# Minibinder substitutions against truncated hemoglobin GlbO

The binder covers a largely helical surface of GlbO, a group 2 truncated hemoglobin from Pseudonocardiaceae. Aromatic and other nonpolar side chains lie here alongside charged and polar ones, and the site extends into neighbouring loops. The binder is an 85-residue minibinder with two helices joined by a loop.

Target sequence: MTSPENFYEAVGGYETFHRIVARFYEEVADDAILRPLYPEEDLGPAEERFRLFLMQYWGGPHTYSEQRGHPRLRMRHAPFVIGPVERDAWLRCMRVAVDSVDLTPEHRDQLWAYLEMAAHSLMNAWA

Starting binder sequence: SEKLEKLLEEREEVYDQFDELMRNHAKEVAKIGLEVKKARGKDPKKVRKLRRKARKAFEEFFEKDDILAEILDKIEEKIEEVKAQ

Structure prediction before any mutation:
Amino acid sequence: MTSPENFYEAVGGYETFHRIVARFYEEVADDAILRPLYPEEDLGPAEERFRLFLMQYWGGPHTYSEQRGHPRLRMRHAPFVIGPVERDAWLRCMRVAVDSVDLTPEHRDQLWAYLEMAAHSLMNAWA
Amino acid sequence: SEKLEKLLEEREEVYDQFDELMRNHAKEVAKIGLEVKKARGKDPKKVRKLRRKARKAFEEFFEKDDILAEILDKIEEKIEEVKAQ
Repeated sequence: MTSPENFYEAVGGYETFHRIVARFYEEVADDAILRPLYPEEDLGPAEERFRLFLMQYWGGPHTYSEQRGHPRLRMRHAPFVIGPVERDAWLRCMRVAVDSVDLTPEHRDQLWAYLEMAAHSLMNAWA
Repeated sequence: SEKLEKLLEEREEVYDQFDELMRNHAKEVAKIGLEVKKARGKDPKKVRKLRRKARKAFEEFFEKDDILAEILDKIEEKIEEVKAQ
């Protein structure tokens, strides 16, 4: 019945992740390094897929899996190579996004620690 | 139908497995990242070791995620077949 509070709920659920991902893509849209990596003229579908993925990843609803728009496998096999320059640009945009929401220092550190490790570990995380 | 109900139950079990896999992975990687923060600027050898550990954790996560996603795809295909009857 009662479960330990998961991270998704603890940080404000949908509203928090929506704001983070929306701000991230606003930064991406104006970023000279990241914007060219997205061939689409409309970033909206990419934004939605990433938001739903992160929500489910941190303990939210299973909407990403239920929609079956793009298998999680595609994030692992993205069409372009991401190097240190793109990784650093991604982290720069994500830093702004994470800082745009109200998080406790503990939650902010936990989320950022994950995101930083993901960026260093994944070559094609965002293509 | 009873067949459809069973398939929906199987799908829910796969969703539960995704939840647990994702939750455990997120905790492990965040812990590694916090250790990197403590070691950065002090012990570059430890930072490199921790980053390799995180990369391995992601590889293992994707491998398990691939398996569950494939199982989910098969369940969804069967659900579609039953609904078409």

All structures and binding outcomes described here are computed, and none comes from a laboratory measurement. Each round makes one or two substitutions in the parent, meaning the best binder design up to that point.

## 1. Val36→Tyr

Predicted binding after Val36→Tyr is on par with that of the parent. Val36, on binder helix 1, rests against the target's Met117. Tyrosine keeps that contact and also reaches target Glu116, while binder helix 2 picks up contacts with target His70 and Arg72. The added contacts bring no evident benefit, and valine stays.

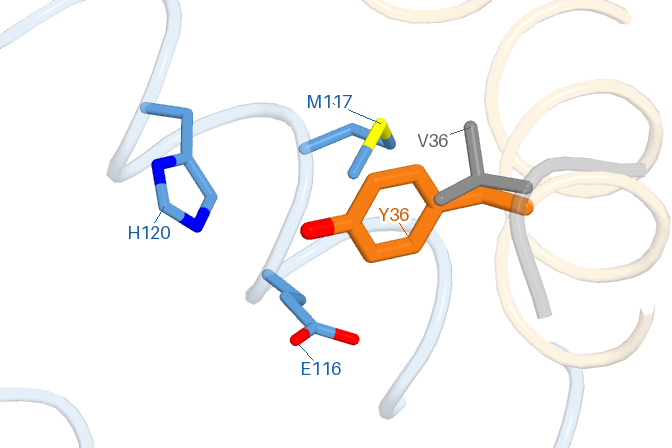
Val36→Tyr, with the old side chain in gray, the new one in orange, and target Glu116, Met117 and His120 in blue. Each close-up shows one of several predicted models, with close polar atoms joined by dashes; some don't hold up in repeat predictions, and the text doesn't count them.

## 2. Ala54→Leu

The Ala54→Leu variant is predicted to be a weaker binder than the parent. Ala54, on binder helix 2, sits against target Met117, and with leucine the binder cannot be placed reliably. A likely reading is that this space fits a methyl group but not a larger, branched side chain. Alanine is kept.

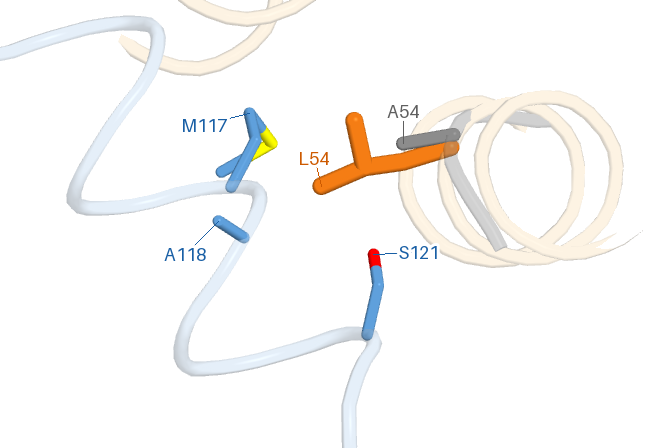
Ala54→Leu laid onto the parent's pose, with target Met117, Ala118 and Ser121.

## 3. Phe18→Trp and Phe58→Thr

The computed outcome of Phe18→Trp with Phe58→Thr is a large loss of target engagement. Phe18, on binder helix 1, only grazes target Gln56 and Ser65, whereas Phe58, on helix 2, nestles among target Tyr114, Ala118, Ser121 and Leu122. The variant has no dependable bound structure. A small, polar threonine probably leaves this mostly nonpolar patch unfilled, though the bulky tryptophan may also contribute. Both substitutions are dropped.

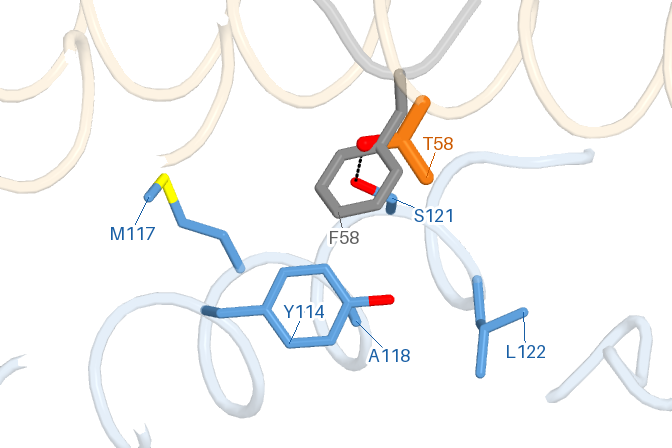
Phe58→Thr with target Tyr114, Met117, Ala118, Ser121 and Leu122.

## 4. Arg40→His and Glu63→Asp

Predicted affinity following Arg40→His and Glu63→Asp is maintained at about the parent's level. Arg40, in the binder's loop, forms a salt bridge with target Glu116 that the shorter histidine gives up. On binder helix 2, Glu63 has no lasting partner, but Asp63 pairs with target Arg74. The changes may offset each other, or both may matter little. The parent stands.

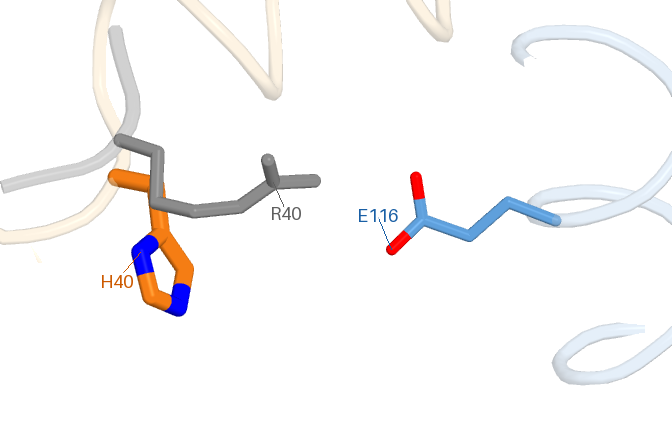
Arg40→His with target Glu116.

## 5. Phe18→Val

Modelled binding after Phe18→Val is better than that of the parent. Both side chains make only glancing contact with target Gln56 and Ser65, so the contacts do not explain the gain. Possibly a smaller nonpolar residue lets its neighbours settle more easily against the target. Val18 is carried forward in the new parent.

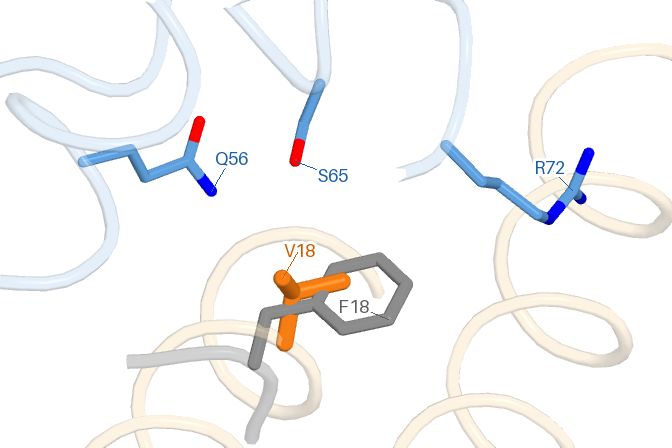
Phe18→Val with target Gln56, Ser65 and Arg72.

## 6. Gly33→Ser and Asp65→Asn

The variant with Gly33→Ser and Asp65→Asn is predicted to bind about as well as the parent. On binder helix 1, Gly33 skims target Met117, and serine brushes target Ala113 too. On helix 2, Asp65 lightly meets target Tyr64 and Arg72, while the neutral asparagine finds no regular partner. Such faint contacts seem to count for little, and neither substitution is kept.

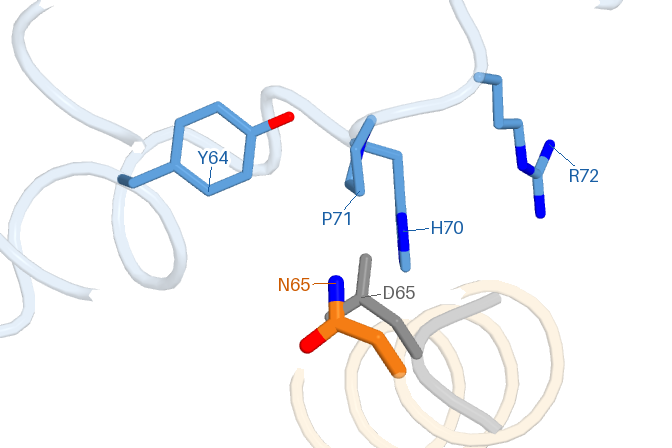
Asp65→Asn with target Tyr64, His70, Pro71 and Arg72.

## 7. Arg51→Phe

Arg51→Phe brings essentially no change in predicted engagement of the target. Arg51, on binder helix 2, lies against target His120. Phenylalanine keeps that contact and adds target Met117, although the binder's Met22 loses touch with target Phe53. A positive charge appears unnecessary here, and a plain aromatic ring offers no clear advantage. The parent is unchanged.

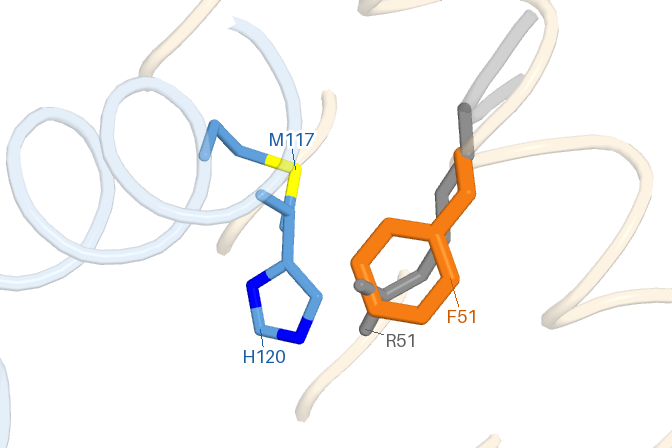
Arg51→Phe with target Met117 and His120.

## 8. His25→Tyr

Following His25→Tyr, predicted affinity falls far below the parent's. His25, on binder helix 1, leans on target Tyr57 and also hydrogen-bonds to it in the starting design. The tyrosine variant yields no trustworthy pose. Its longer side chain may crowd the target's ring, and it cannot place a polar group where histidine does. Histidine stays.

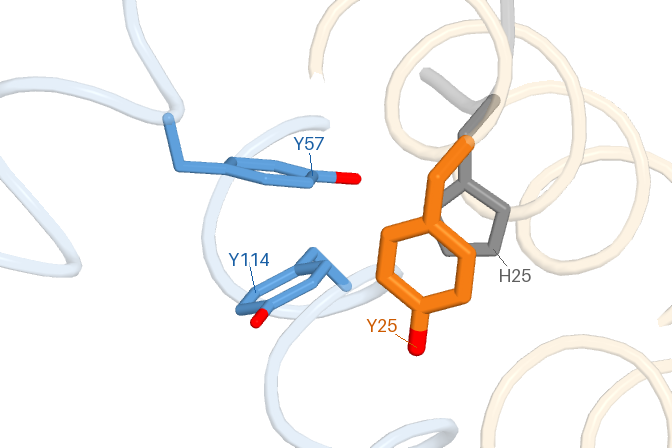
His25→Tyr with target Tyr57 and Tyr114.

## 9. Met22→Lys

Binding after Met22→Lys is predicted to be far worse than that of the parent. Met22, on binder helix 1, fits against target Phe53, Gln56 and Tyr57. With lysine, the binder's position becomes uncertain. Lysine is similarly long and flexible, so the probable cost is burying its charge against a largely aromatic surface. The substitution is discarded.

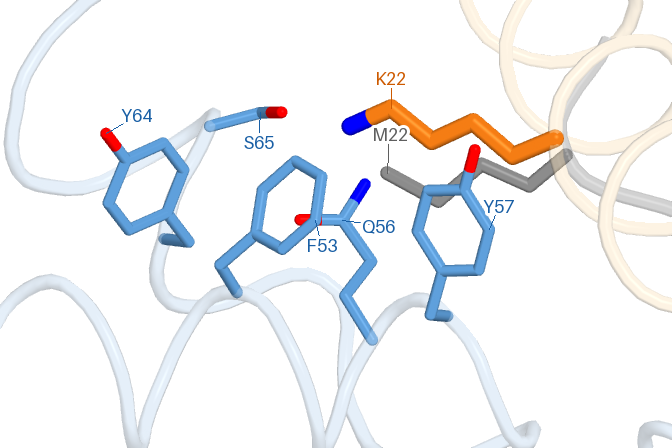
Met22→Lys with target Phe53, Gln56, Tyr57, Tyr64 and Ser65.

## 10. Asp19→Phe and Phe58→Tyr

The variant with Asp19→Phe and Phe58→Tyr is modelled as a severely compromised binder. Asp19, on binder helix 1, hydrogen-bonds to target His62, and the binder's Phe58 is surrounded by target Tyr114, Met117, Ala118, Ser121 and Leu122. No reliable complex emerges for the variant. A phenyl ring cannot replace aspartate's hydrogen bond, and tyrosine adds a hydroxyl to a mostly nonpolar patch, so either could be responsible. Neither is carried forward.

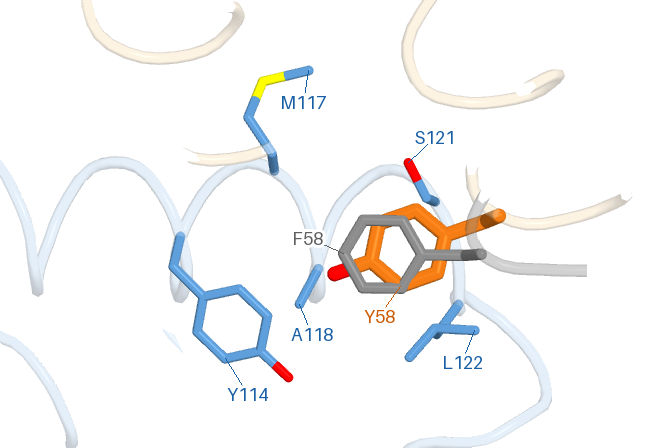
Phe58→Tyr with target Tyr114, Met117, Ala118, Ser121 and Leu122.

## 11. Val18→Ser and Phe58→Tyr

The predicted outcome of Val18→Ser with Phe58→Tyr is a large loss of engagement. The binder's Val18 only brushes target Gln56 and Ser65, its Phe58 fills the patch around target Ala118, and the variant has no well-defined placement. Tyr58 is shared with round 10, which suggests that its hydroxyl is poorly accommodated. It is never tested alone, however, so the serine may also contribute. The parent stands.

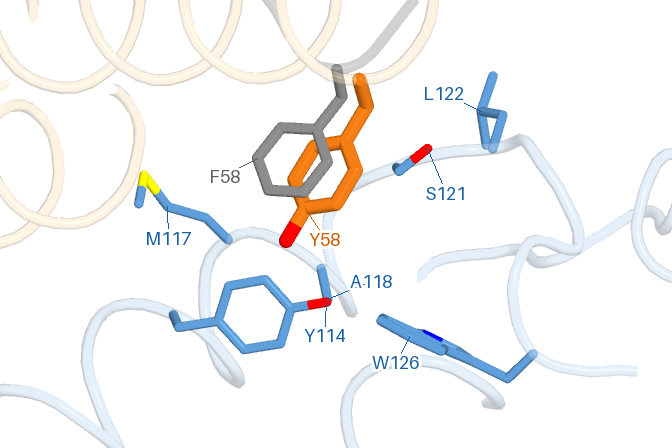
Phe58→Tyr with target Tyr114, Met117, Ala118, Ser121, Leu122 and Trp126.

## 12. Arg51→Lys and Glu76→Asp

Computed affinity following Arg51→Lys and Glu76→Asp stays close to the parent's. Both substitutions shorten a side chain on binder helix 2 while preserving its charge. Lysine meets target His120 more lightly than arginine does, and neither acid at position 76 engages the target consistently. As in round 7, arginine itself seems dispensable. The pair is not adopted.

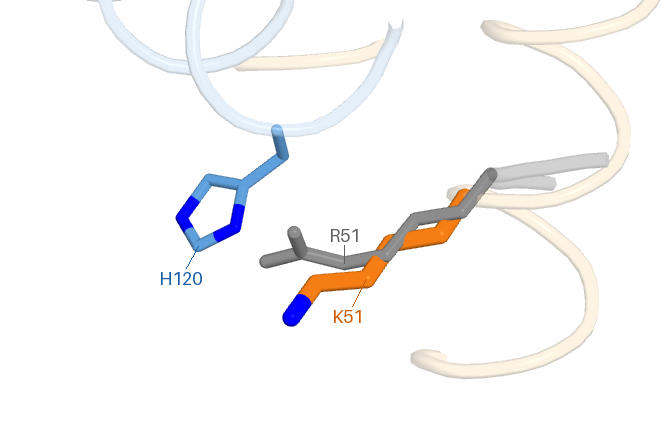
Arg51→Lys with target His120.

## 13. Lys37→Gly and Asp73→Glu

Predicted binding after Lys37→Gly and Asp73→Glu is worse than that of the parent. Lys37, on binder helix 1, just reaches target Asp109, its salt-bridge partner in the starting design. Asp73, on helix 2, grazes target Gly69. Neither replacement holds a contact, though the binder's Arg51 gains a salt bridge to target Glu116. Glycine may loosen the helix and remove a useful charge, but the two substitutions cannot be separated. Both are dropped.

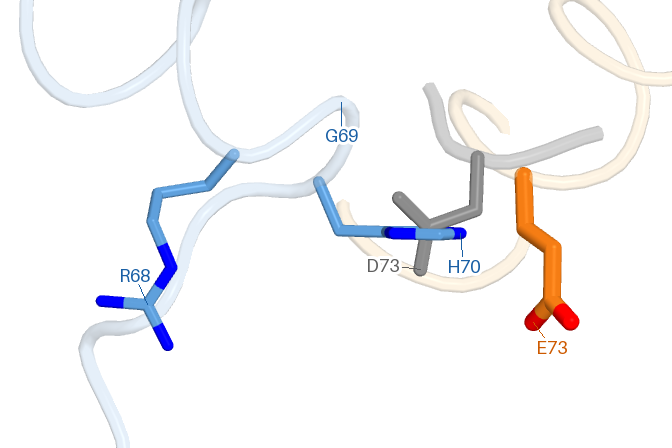
Asp73→Glu with target Arg68, Gly69 and His70.

## 14. Arg51→Tyr and Asp73→Gln

The variant with Arg51→Tyr and Asp73→Gln is predicted to be a greatly improved binder. Tyr51 keeps arginine's contact with target His120 and extends to Met117. Where Asp73 only grazes target Gly69, Gln73 rests against it and hydrogen-bonds to the backbone of target Arg68. The binder's Met22 also gains target Tyr64, and its Glu76 gains target Gly69 and Pro71, while its Val29 and Ala54 lose some packing.

Glutamine's amide can donate a hydrogen bond, unlike the carboxylate of aspartate or glutamate, which may suit this stretch of target backbone. Phenylalanine in round 7 makes packing contacts like tyrosine's without benefit, but it lacks the hydroxyl, so neither substitution can take sole credit. Both enter the new parent.

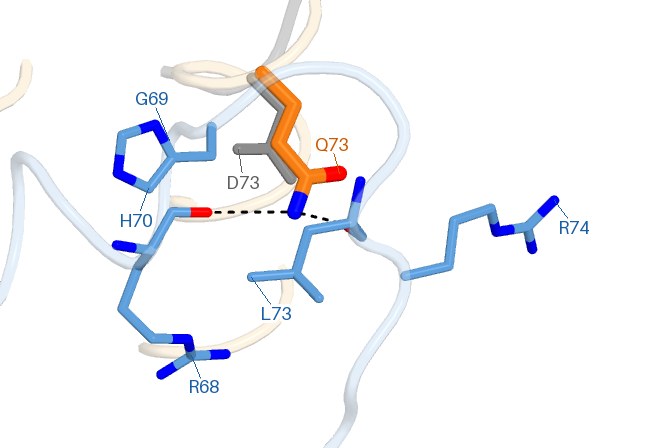
Asp73→Gln with target Arg68, Gly69, His70, Leu73 and Arg74.

## 15. Asp66→Ala

The modelled outcome of Asp66→Ala is a loss of engagement. Asp66, on binder helix 2, forms salt bridges with target Arg68 and Arg76, whereas alanine keeps only a faint contact with Arg68. The binder's Glu76 also leaves target Pro71. Alanine removes both charge and bulk, and this round does not distinguish their effects. Aspartate stays.

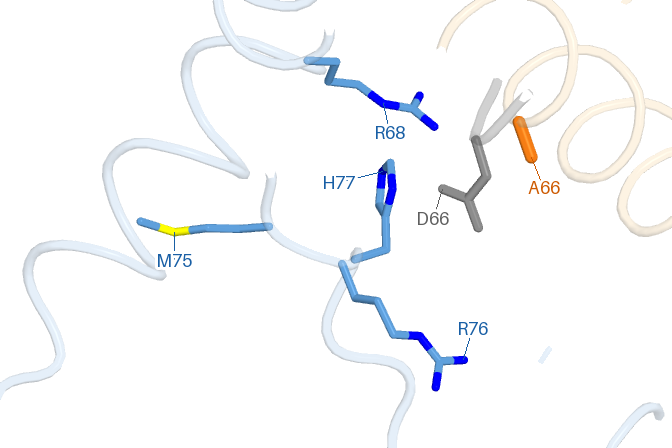
Asp66→Ala with target Arg68, Met75, Arg76 and His77.

## 16. Met22→Leu

Predicted affinity following Met22→Leu decreases sharply relative to the parent. The binder's Met22 spans target Phe53, Gln56, Tyr57 and Tyr64. Leucine retains only Gln56 and Tyr57, and the binder shifts on the target. Together with round 9, this suggests that the site needs both nonpolar character and the reach of an unbranched chain. Methionine is kept.

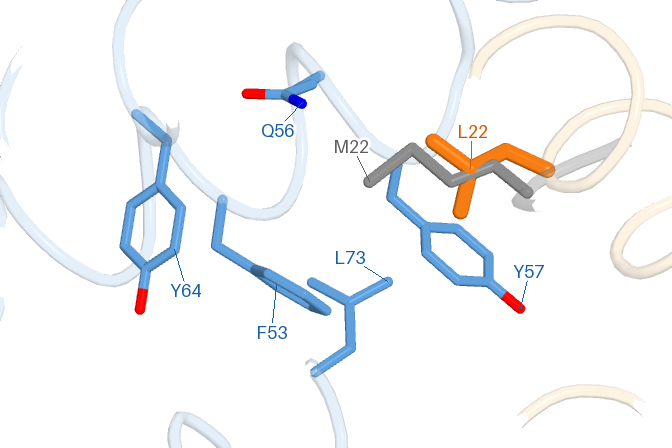
Met22→Leu with target Phe53, Gln56, Tyr57, Tyr64 and Leu73.

## 17. Ala30→Val

Computed binding after Ala30→Val is better than that of the parent. Ala30, on binder helix 1, has no consistent contact, while valine reaches target Trp58 and Gln110. Nearby, the binder's His25 regains its hydrogen bond to target Tyr57, and its Val29 and Leu34 settle against target Tyr114 and Asp109, respectively. The added methyl groups probably fill a gap beside the tryptophan ring. Val30 is carried forward.

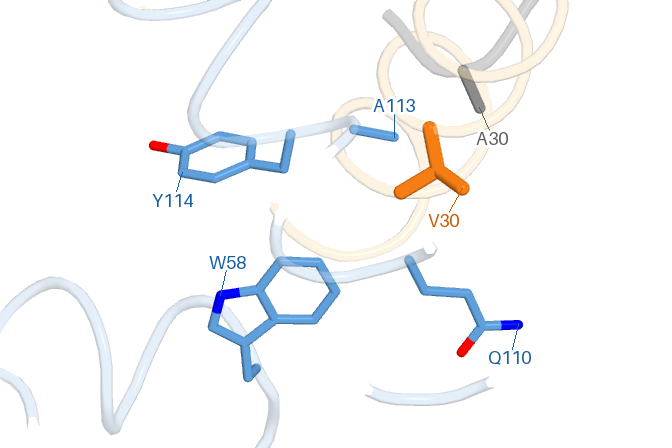
Ala30→Val with target Trp58, Gln110, Ala113 and Tyr114.

## 18. Ala26→Pro and Phe62→Asp

The variant with Ala26→Pro and Phe62→Asp is predicted to bind far more weakly than the parent. On binder helix 1, Ala26 lies against target Tyr57 and hydrogen-bonds to it through the binder's backbone, while proline keeps only the packing. On helix 2, Phe62 covers target His77, Leu122 and Ala125, which aspartate abandons for a salt bridge with target Arg74. The binder moves, and its Tyr15 loses target His62, Ser65 and Glu66. Helix distortion by proline and lost nonpolar burial are both plausible causes. Neither substitution is kept.

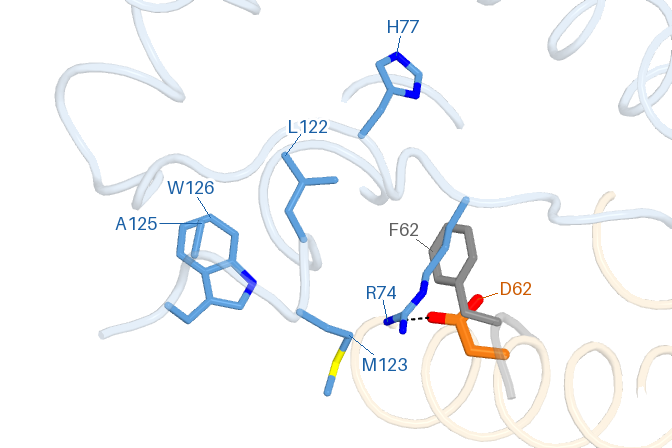
Phe62→Asp with target Arg74, His77, Leu122, Met123, Ala125 and Trp126.

## 19. Asp66→Leu

Asp66→Leu leaves predicted engagement about unchanged. The salt bridge to target Arg68 gives way to a slight contact, the binder's Asp65 loses its hydrogen bond to target Tyr64, and its Gln73 gains target Arg74. Because leucine is also uncharged, charge alone is unlikely to explain the loss with alanine in round 15. Size or the different parent may matter, but the contacts do not settle it. The parent keeps aspartate.

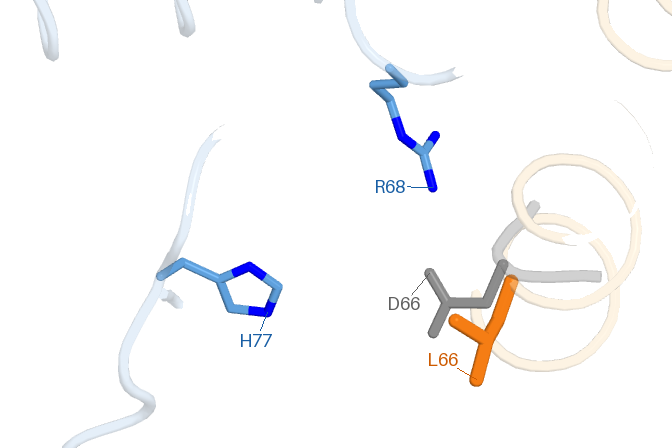
Asp66→Leu with target Arg68 and His77.

## The resulting design

The best design overall comes from round 17 and carries Phe18→Val, Ala30→Val, Arg51→Tyr and Asp73→Gln. Its predicted binding is far better than that of the starting design, and its interface is modelled with confidence.

Final binder sequence: SEKLEKLLEEREEVYDQVDELMRNHAKEVVKIGLEVKKARGKDPKKVRKLYRKARKAFEEFFEKDDILAEILQKIEEKIEEVKAQ

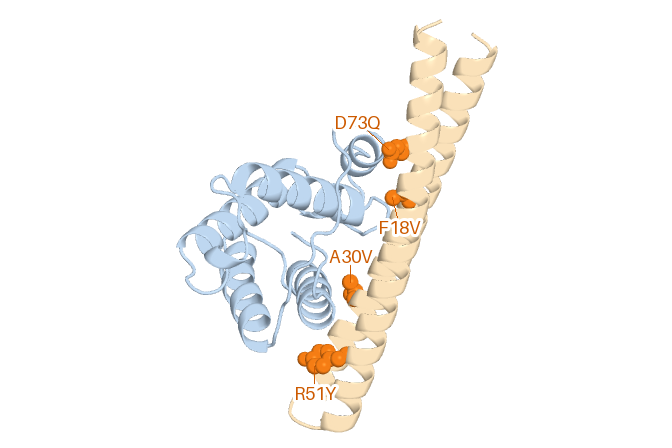
The whole final complex, with the target in pale blue, the binder in pale orange, and side chains that differ from the start as orange spheres.

## What GlbO wants from a binder

The predictions favor closely fitted side chains on two mostly nonpolar patches. Around target Phe53, Tyr57 and Trp58, they favor a binder with flexible methionine at 22, histidine at 25 and valine at 30, supported by Ala26 and Phe61. Around target Met117 and Leu122, they favor a small alanine at binder position 54 and phenylalanines at 58 and 62, although the evidence for those rings comes from paired substitutions.

Toward the edges, the predictions favor a compact valine at binder position 18 and the combination of Tyr51 with Gln73. In the final model, that tyrosine hydrogen-bonds to target His120 and the glutamine lies against target Gly69. The binder's Asp19, Lys37, Arg40 and Asp66 complement target His62, Asp109, Glu116 and Arg68, respectively, though some variants lose the salt bridge at 40 or 66 with no net predicted cost.

The predictions argue against lysine or leucine at binder position 22, larger side chains at 25 and 54, and alanine at 66. Less directly, they disfavor polar groups at 58 and 62, phenylalanine at 19, and the helix-weakening residues proline at 26 and glycine at 37.